# Side-chain changes at a nanobody interface with an archaeal winged helix protein

The target was an ArnR1-like winged helix-turn-helix domain-containing protein from Archaea.

Target sequence: MNNPGLKTLLSILQQIKQKEPITFYQLSLMRSRAYGLVSRYLKFCLKNQLIEIHSQHKGRGPYPSKKYQLSPKGHQLINIFEEEKQ

Starting nanobody, numbered sequentially along the chain: EVQLVESGGGVVQPGGSLRLSCAASGFTLSDVLSYWYRQAAGIERELIATIFDTGVILYVDSVKGRFTISRDNSENTMYLQMNSLRAEDTGLYYCARAISRYSLKNYWGQGTLVTVSS

Predicted complex (target, then binder):
């Protein structure tokens, strides 16, 4: 499995930061309902501790009810763009 | 204090290769993110590659398949192997590291110049 592209990853993390805590479904809506892409990127982010689960409850539908937020590592990765204007 | 010193820049023809080094001095923070940036004249600094504390590596599409980031923990040094160089790769290349696992601030190098000229 190929690692995700850095620019798309940063874009998704920025959208999470903007709306956290956010669900898979809410984030997918922000990405033009790109459910497959969002699912893959969220799995990568969780595995690498770029995001963390803020809250969750038992859902009854096909979509997760978990809400996500950026981890400290996720904030660090986004912050690199904040320093590029030097 | 930590210092980062880039080296390995130079002049090379299109299609050529260069290997950049980023030597850290001071205390090692092995559990932090490290990055390579570049800046061409007249444009904003661009993040091109990162290596996670876990060893996971990410690239921007413009360098993917041509550039390889690596790390040698015994020498406290990070590398960027650049192959199939193109004119648009010309610029000043910087390395950076997070100060700590929880800090939003980084240590920065001074940069090493790469010139790809036909």
């Amino acid at each position: 499995m190929n690692n995700p592209g850095l620019k798309t990853l940063l874009s998704i993390l920025q959208q999470i930061k903007q709306k956290e805590p956010i669900t898979f479904y809410q984030l997918s809506l922000m990405r033009s309902r790109a459910y497959g892409l969002v699912s893959r990127y969220l799995k990568f982010c969780l595995k690498n501790q770029l995001i963390e689960i803020h809250s969750q409850h038992k859902g009854r539908g096909p979509y997760p009810s978990k809400k996500y937020q950026l981890s400290p590592k996720g904030h660090q990765l986004i912050n690199i763009f904040e320093e590029e204007k030097q | 204090e930590v210092q980062l010193v880039e080296s390995g820049g130079g002049v090379v023809q299109p299609g050529g290769s260069l290997r950049l080094s980023c030597a850290a001095s001071g205390f090692t923070l092995s559990d932090v993110l490290s990055y390579w940036y570049r800046q061409a004249a007249g444009i904003e600094r661009e993040l091109i590659a990162t290596i996670f504390d876990t060893g996971v590596i990410l690239y921007v599409d413009s360098v993917k398949g041509r550039f390889t980031i690596s790390r040698d923990n015994s020498e406290n040094t990070m590398y960027l192997q650049m192959n199939s160089l193109r004119a648009e790769d010309t610029g000043l290349y910087y390395c950076a590291r997070a100060i700590s696992r929880y800090s939003l601030k980084n240590y920065w190098g001074q940069g090493t110049l790469v010139t790809v000229s036909s």

All structures and outcomes described here were computed, and none was confirmed by experiment.

## CDR2 and CDR3 at the edges of the site

The first trial introduced p.Leu58Ile + p.Lys105Tyr into the binder. Leu58 in CDR2 had rested against target Asn3, Pro4, Leu6 and Phe44, while Lys105 in CDR3 only grazed target Glu83. The pair was predicted to diminish binding sharply, so the starting sequence remained the working design. No reliable pose emerged; isoleucine, which branches closer to the backbone, may have fitted poorly in the space leucine filled.

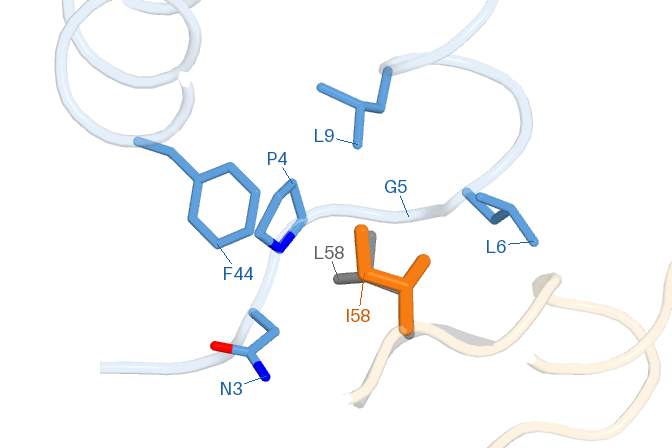
The p.Leu58Ile change, overlaid on the earlier pose, with the old side chain in gray, the new in orange and target residues including Pro4, Leu6 and Phe44 in blue. The close-ups each come from a single predicted structure, whose polar contacts are dashed; the text counts only contacts that most of the models share.

Trial 2 made p.Arg101Ile + p.Leu104Thr in CDR3. The backbone of Arg101 had hydrogen-bonded to target Gln76, and Leu104 lay against target His75, Gln76 and Asn79, its backbone bonded to Asn79. These changes were predicted to diminish binding and were dropped. The variant could not be placed with confidence, leaving the cause open.

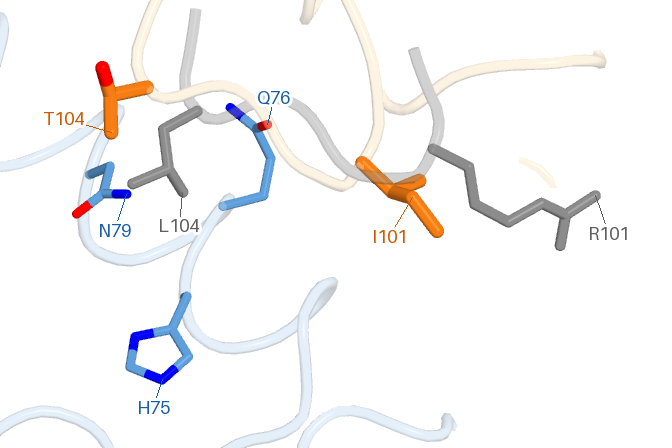
The p.Arg101Ile + p.Leu104Thr changes beside target His75, Gln76 and Asn79.

## The surface around target Leu77 and Asn79

Trial 3 tested p.Leu33Trp + p.Leu104Thr. Leu33 in CDR1 had contacted target Lys73 and Leu77, and Leu104 covered target His75, Gln76 and Asn79. The combination was predicted to diminish binding and was set aside. Tryptophan may have been too bulky, but the pose was uncertain and the threonine could equally have been responsible.

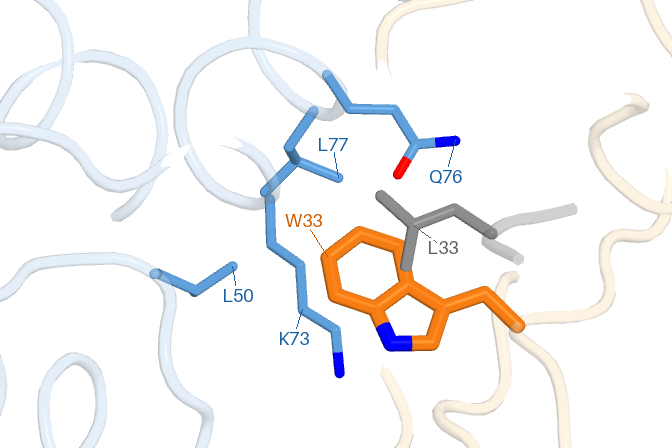
The p.Leu33Trp change among target Leu50, Lys73, Gln76 and Leu77.

In trial 4, p.Leu33Phe + p.Leu104Pro + p.Asn106Ser replaced the same two leucines along with CDR3 Asn106, a hydrogen-bond partner of target Glu83. Together they were predicted to boost binding, and the variant became the working design. Phe33 packed against target Lys73, Gln76 and Leu77, while Ser106 kept the Glu83 bond and reached target Ile80. Pro104 made no lasting contact, and binder Trp108 lost its bond to Glu83. Broader coverage by the phenyl ring plausibly helped offset these losses, although its contribution was not isolated.

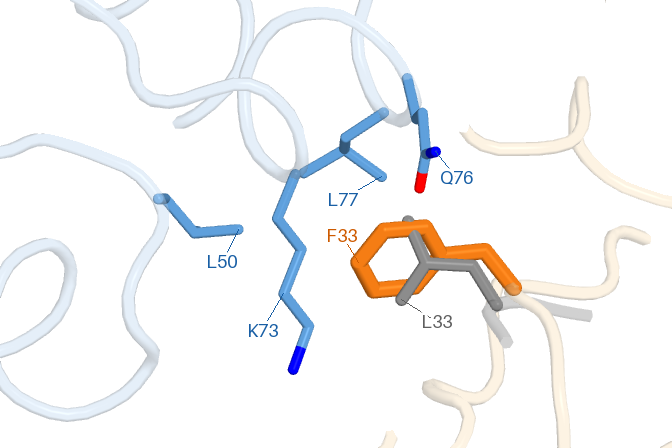
The p.Leu33Phe change with target Leu50, Lys73, Gln76 and Leu77.

Trial 5 altered CDR2 with p.Phe52Ala + p.Ile57Thr. Phe52 had spanned target Phe44, Asn48, Leu50 and Leu77, and the backbone of Ile57 bonded to target Asn3. Binding was predicted to diminish greatly, and neither change was kept. No dependable pose was obtained, but shrinking a ring to a methyl group probably left this largely hydrophobic patch uncovered.

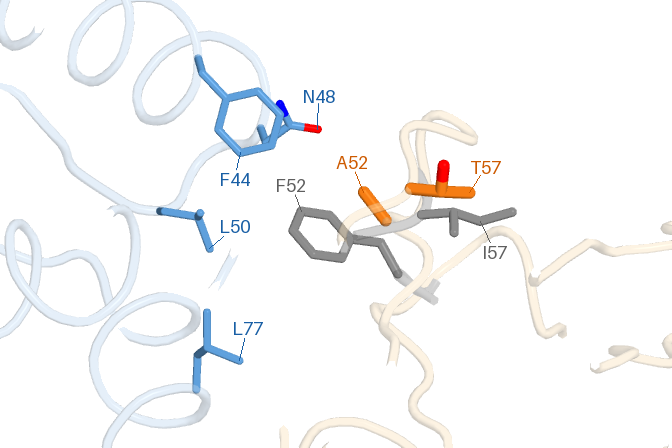
The p.Phe52Ala + p.Ile57Thr changes with target Phe44, Asn48, Leu50 and Leu77.

Trial 6 comprised p.Ile57Ala + p.Ile99Thr. Ile57 had held target Asn3 through its backbone, whereas Ile99 in CDR3 leaned on target Asn79. This pair was predicted to boost binding and was carried forward. Ala57 only brushed Asn3, but Thr99 hydrogen-bonded to Asn79, and framework Tyr37 gained a bond to target Glu84. A hydroxyl may have suited the Asn79 amide better than a hydrocarbon did.

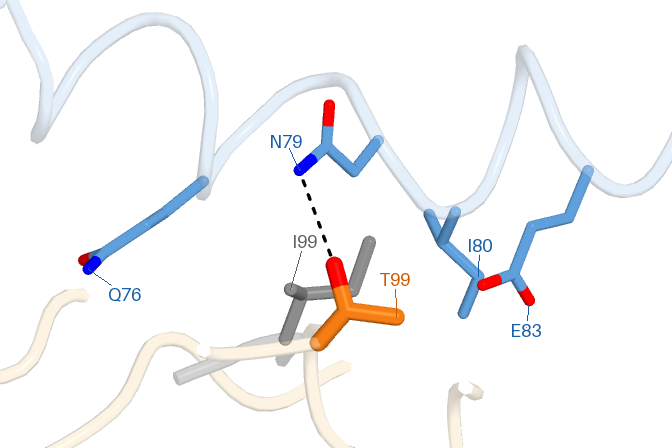
The p.Ile99Thr change near target Gln76, Asn79, Ile80 and Glu83.

Two binder rings were replaced in trial 7, p.Phe33Ile + p.Phe52Leu. Phe33 had covered target Lys73, Gln76 and Leu77, and Phe52 target Phe44, Asn48, Leu50 and Leu77. The changes were predicted to leave binding about the same, and the working design kept both rings. Ile33 retained Gln76 and Leu77, and Leu52 only Asn48. New contacts may have compensated, since binder Tyr35 bonded to the backbone of target Gln76 and binder Ala98 packed against that residue.

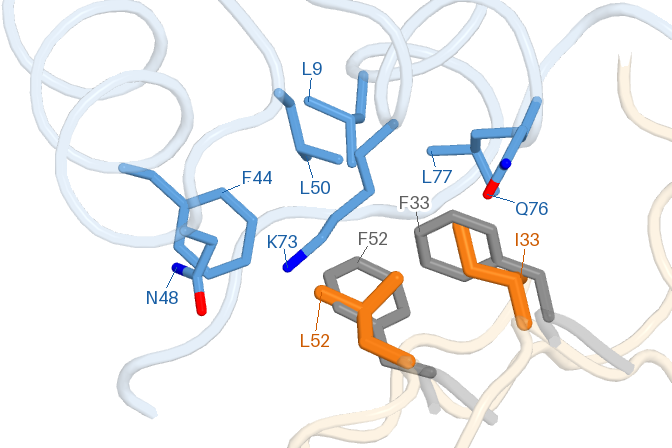
The p.Phe33Ile + p.Phe52Leu changes facing target Phe44, Asn48, Leu50, Lys73, Gln76 and Leu77.

## CDR1 and CDR3 around target Gln76

Trial 8 introduced p.Val32Asp + p.Ala98Asn. Val32 in CDR1 had made no persistent contact, and Ala98 in CDR3 scarcely reached target Gln76. Predicted to boost binding, the pair entered the working design. Asp32 hydrogen-bonded to Gln76, while Asn98 engaged it through side-chain and backbone hydrogen bonds and packed against target Ile80. Binder Tyr37 traded its bond to target Glu84 for one to the Ile80 backbone, and target Leu77 lost a bond from binder Tyr35 and packing from binder Phe52. The polar network around Gln76, whose amide both donates and accepts hydrogen bonds, apparently outweighed those losses.

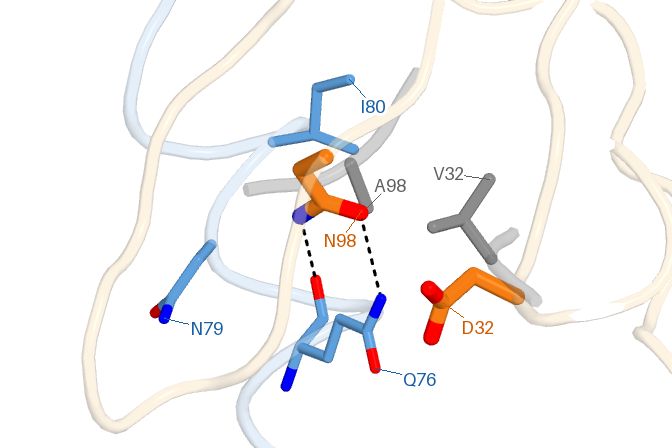
The p.Val32Asp + p.Ala98Asn changes beside target Gln76, Asn79 and Ile80.

Next came trial 9, p.Phe33Gln + p.Arg97Leu. Phe33 by then contacted target Leu50 as well as Lys73, Gln76 and Leu77, and Arg97 in CDR3 skimmed target Ile80. The changes were predicted to diminish binding severely and were discarded. Although the pose was unreliable, a polar amide was probably a poor partner for the target's leucines.

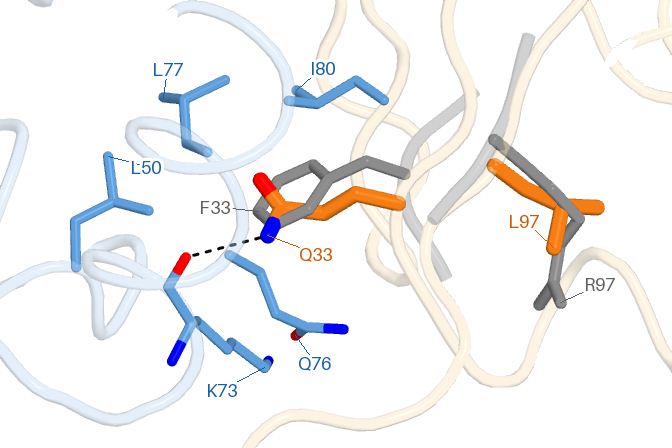
The p.Phe33Gln + p.Arg97Leu changes with target Leu50, Lys73, Leu77 and Ile80.

Trial 10, p.Phe33Leu + p.Asn98Pro, replaced the same ring together with the asparagine bonded to target Gln76. Predicted binding diminished steeply, leaving the working design unchanged. Leu33 reached only target Lys73 and Gln76, and Pro98 lay against Gln76 without hydrogen bonding. Proline has neither a backbone NH nor a polar side chain, so the loss of these bonds likely compounded the reduced hydrophobic coverage.

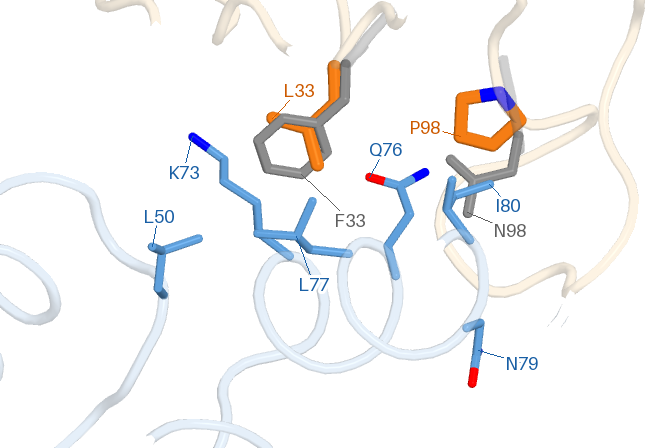
The p.Phe33Leu + p.Asn98Pro changes near target Leu50, Lys73, Gln76, Leu77 and Ile80.

## CDR2 against target Leu6 and Phe44

In trial 11, p.Thr50Tyr + p.Val56Asn altered CDR2 residues that had touched target Leu6 and Phe44, respectively. The pair was predicted to diminish binding strongly and was not retained. Tyr50 reached target Leu6, Leu77 and Ile80, and both Asn56 and binder Thr54 bonded to target Asn48. However, binder Asp32 lost its bond to target Gln76, and binder Tyr37 lost its hold on Ile80. The larger residue at position 50 may have shifted the binder away from these established contacts.

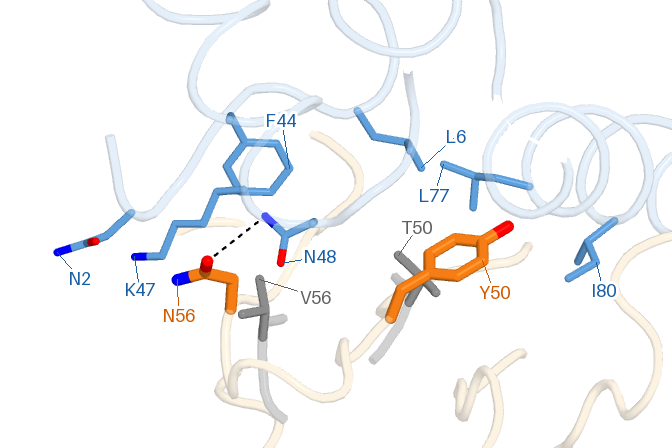
The p.Thr50Tyr + p.Val56Asn changes among target Leu6, Phe44, Asn48, Leu77 and Ile80.

Trial 12 made p.Thr50Met + p.Asp53Glu, where Thr50 had met target Leu6 and Asp53 formed a salt bridge with target Lys73. These changes, predicted to diminish binding greatly, were rejected. Met50 contacted target Leu6 and Leu77, and Glu53 preserved the bridge. Yet binder Asp32 and the Asn98 backbone lost bonds to target Gln76, and binder Tyr37 no longer packed against target Ile80. The similar losses suggested limited room at position 50, though neither replacement there was tested alone.

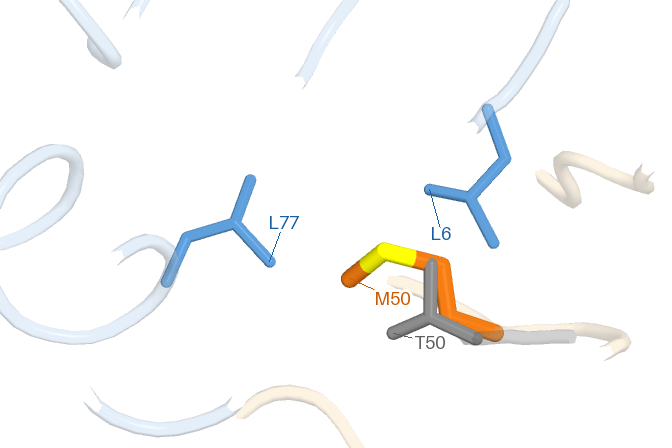
The p.Thr50Met change beside target Leu6 and Leu77.

## The loops along the target's C-terminal helix

Trial 13, p.Asp32Val + p.Asn98Val, replaced two binder side chains that had hydrogen-bonded to target Gln76. It was predicted to diminish binding, and the polar pair stayed. Val32 hardly reached Gln76, while Val98 rested on target Asn79 and Ile80. Binder Tyr35 and Phe52 recovered their interactions with target Leu77, but these seemingly could not make up for hydrogen bonds that valine side chains cannot form.

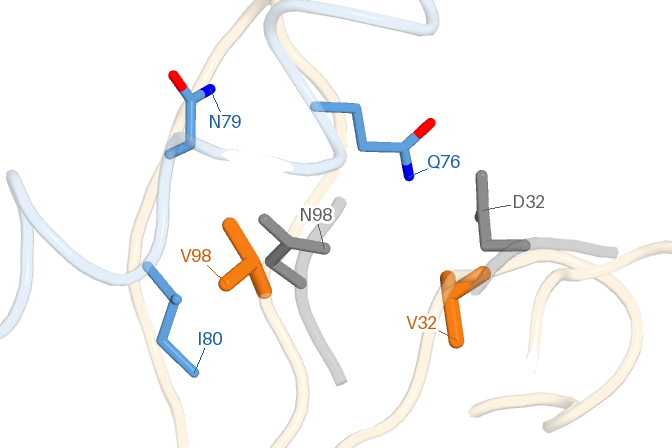
The p.Asp32Val + p.Asn98Val changes with target Gln76, Asn79 and Ile80.

In trial 14, p.Ser100Trp + p.Arg101Leu altered CDR3 residues in glancing contact with target Gln76 and Pro72, respectively. Binding was predicted to diminish, so the working design stood. Trp100 spread over target Pro72, His75 and Gln76, whereas Leu101 found no stable partner. Bonds from the binder's Asn98 backbone to Gln76 and from its Tyr37 to target Ile80 disappeared, suggesting that the indole was accommodated at the expense of other contacts.

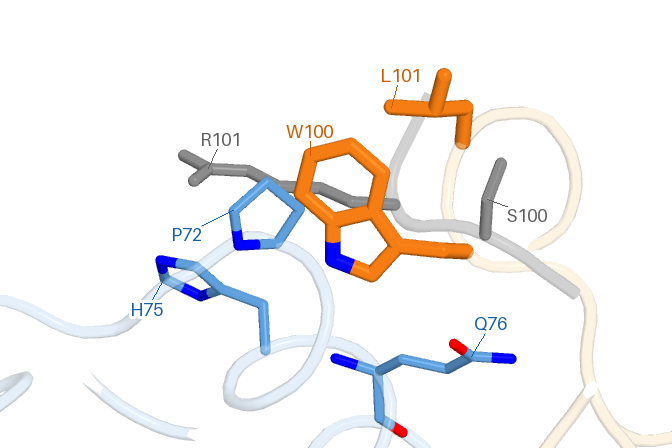
The p.Ser100Trp + p.Arg101Leu changes near target Pro72, His75 and Gln76.

Trial 15 combined p.Phe33Ser + p.Ser100Ala. Phe33 had lain across target Leu50, Lys73, Gln76 and Leu77, with Ser100 at the fringe of Gln76. The changes were predicted to diminish binding sharply and were dropped. No trustworthy pose resulted, but a small polar serine was unlikely to replace the ring's hydrophobic surface.

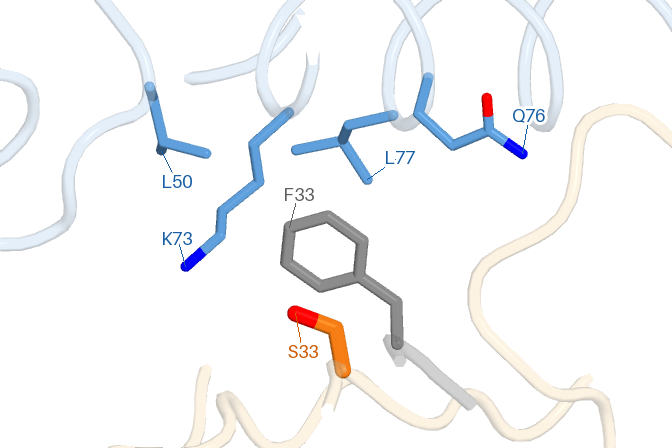
The p.Phe33Ser change facing target Leu50, Lys73, Gln76 and Leu77.

Trial 16, p.Phe33Ser + p.Asn98Leu, exchanged that ring along with the asparagine that engaged target Gln76 and Ile80. This variant was also predicted to diminish binding greatly and was set aside. Its placement was uncertain; presumably it gave up hydrophobic packing and side-chain hydrogen bonding at once.

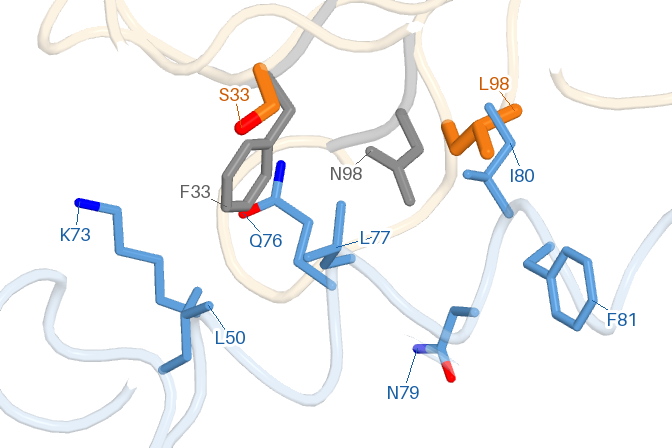
The p.Phe33Ser + p.Asn98Leu changes, overlaid on the earlier pose, with target Leu50, Gln76, Leu77 and Ile80.

Trial 17 introduced p.Thr54Leu + p.Ser100Thr + p.Ser106Asn. Thr54 in CDR2 and Ser100 had only grazed target Asn48 and Gln76, respectively, while Ser106 bonded to target Glu83. The set was predicted to diminish binding severely and was not adopted. Leu54 made no consistent contact, Thr100 packed against Gln76, and Asn106 met target Ile80 without bonding to Glu83. Losing that bond may have mattered, but asparagine had formed it in the starting design, and the contacts did not explain so large an effect.

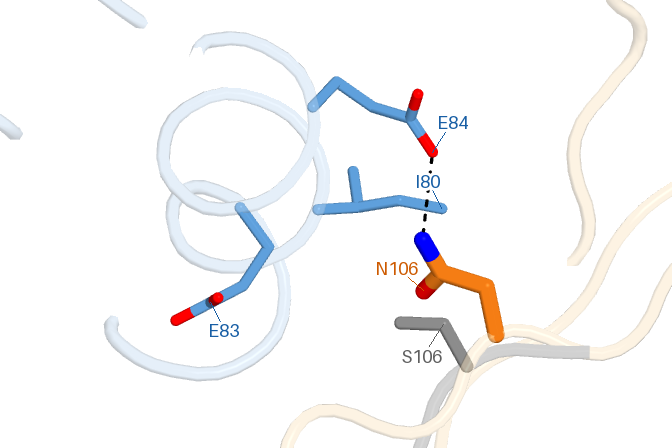
The p.Ser106Asn change beside target Ile80, Glu83 and Glu84.

## CDR1 and CDR2 around target Leu50

Trial 18 applied p.Phe33Ile + p.Phe52Leu to a working design that now carried Asp32 and Asn98. Phe33 had contacted target Leu50, Lys73, Gln76 and Leu77, and Phe52 target Phe44, Asn48 and Leu50. Roughly neutral in trial 7, the pair was here predicted to diminish binding and was not kept. Ile33 again retained Gln76 and Leu77, and Leu52 only Asn48, but binder Asn98 lost a bond to Gln76 and binder Tyr37 its bond to target Ile80. The rings may therefore have supported the geometry that the newer polar contacts required.

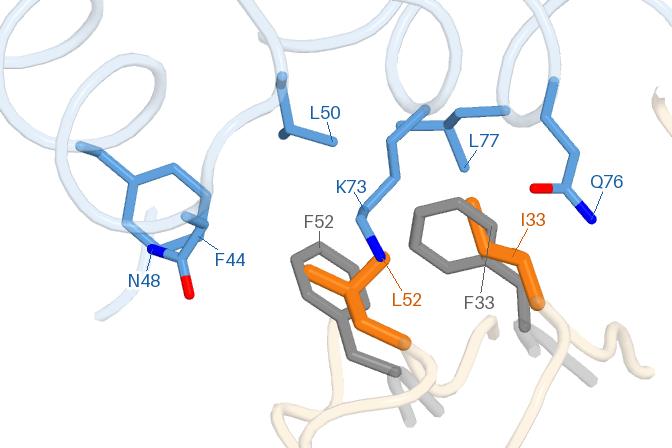
The p.Phe33Ile + p.Phe52Leu changes among target Phe44, Asn48, Leu50, Lys73, Gln76 and Leu77.

## The interface as a whole

The best design overall arose in trial 8 and carried p.Val32Asp + p.Leu33Phe + p.Ile57Ala + p.Ala98Asn + p.Ile99Thr + p.Leu104Pro + p.Asn106Ser. Together these changes were predicted to boost binding greatly over the start, with an interface modelled at moderate confidence.

Final sequence: EVQLVESGGGVVQPGGSLRLSCAASGFTLSDDFSYWYRQAAGIERELIATIFDTGVALYVDSVKGRFTISRDNSENTMYLQMNSLRAEDTGLYYCARNTSRYSPKSYWGQGTLVTVSS

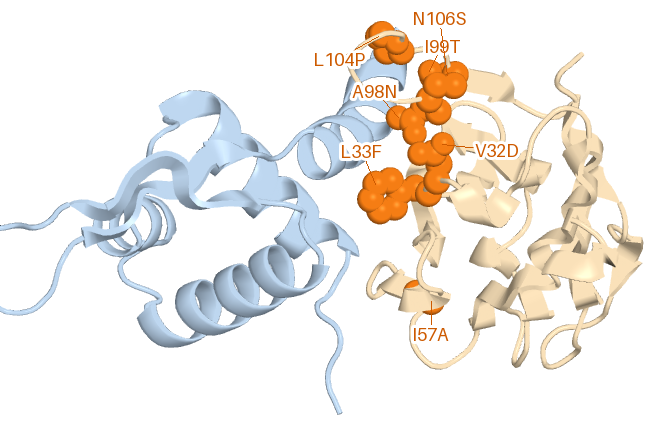
The whole final complex, with the target in pale blue, the binder in pale orange and side chains that differ from the start as orange spheres.

The predictions favored phenylalanine at binder positions 33 and 52, covering target Phe44, Leu50 and Leu77. Beside these rings they favored short polar side chains: Asp32, Asn98 and Thr99 around target Gln76, and Ser106 facing target Glu83. The preferred design also retained Leu58 and a compact Thr50 against target Leu6, Asp53 paired with target Lys73, and Tyr35 and Tyr37 on target Ile80.

Because changes always came in groups, preferences at single positions remained inferences. Within that limit, the predictions disfavored polar residues at binder position 33, alanine at 52, nonpolar replacements for Asn98, and added bulk at 50 or 100. Extra packing was not favored when it came at the cost of hydrogen bonds to target Gln76.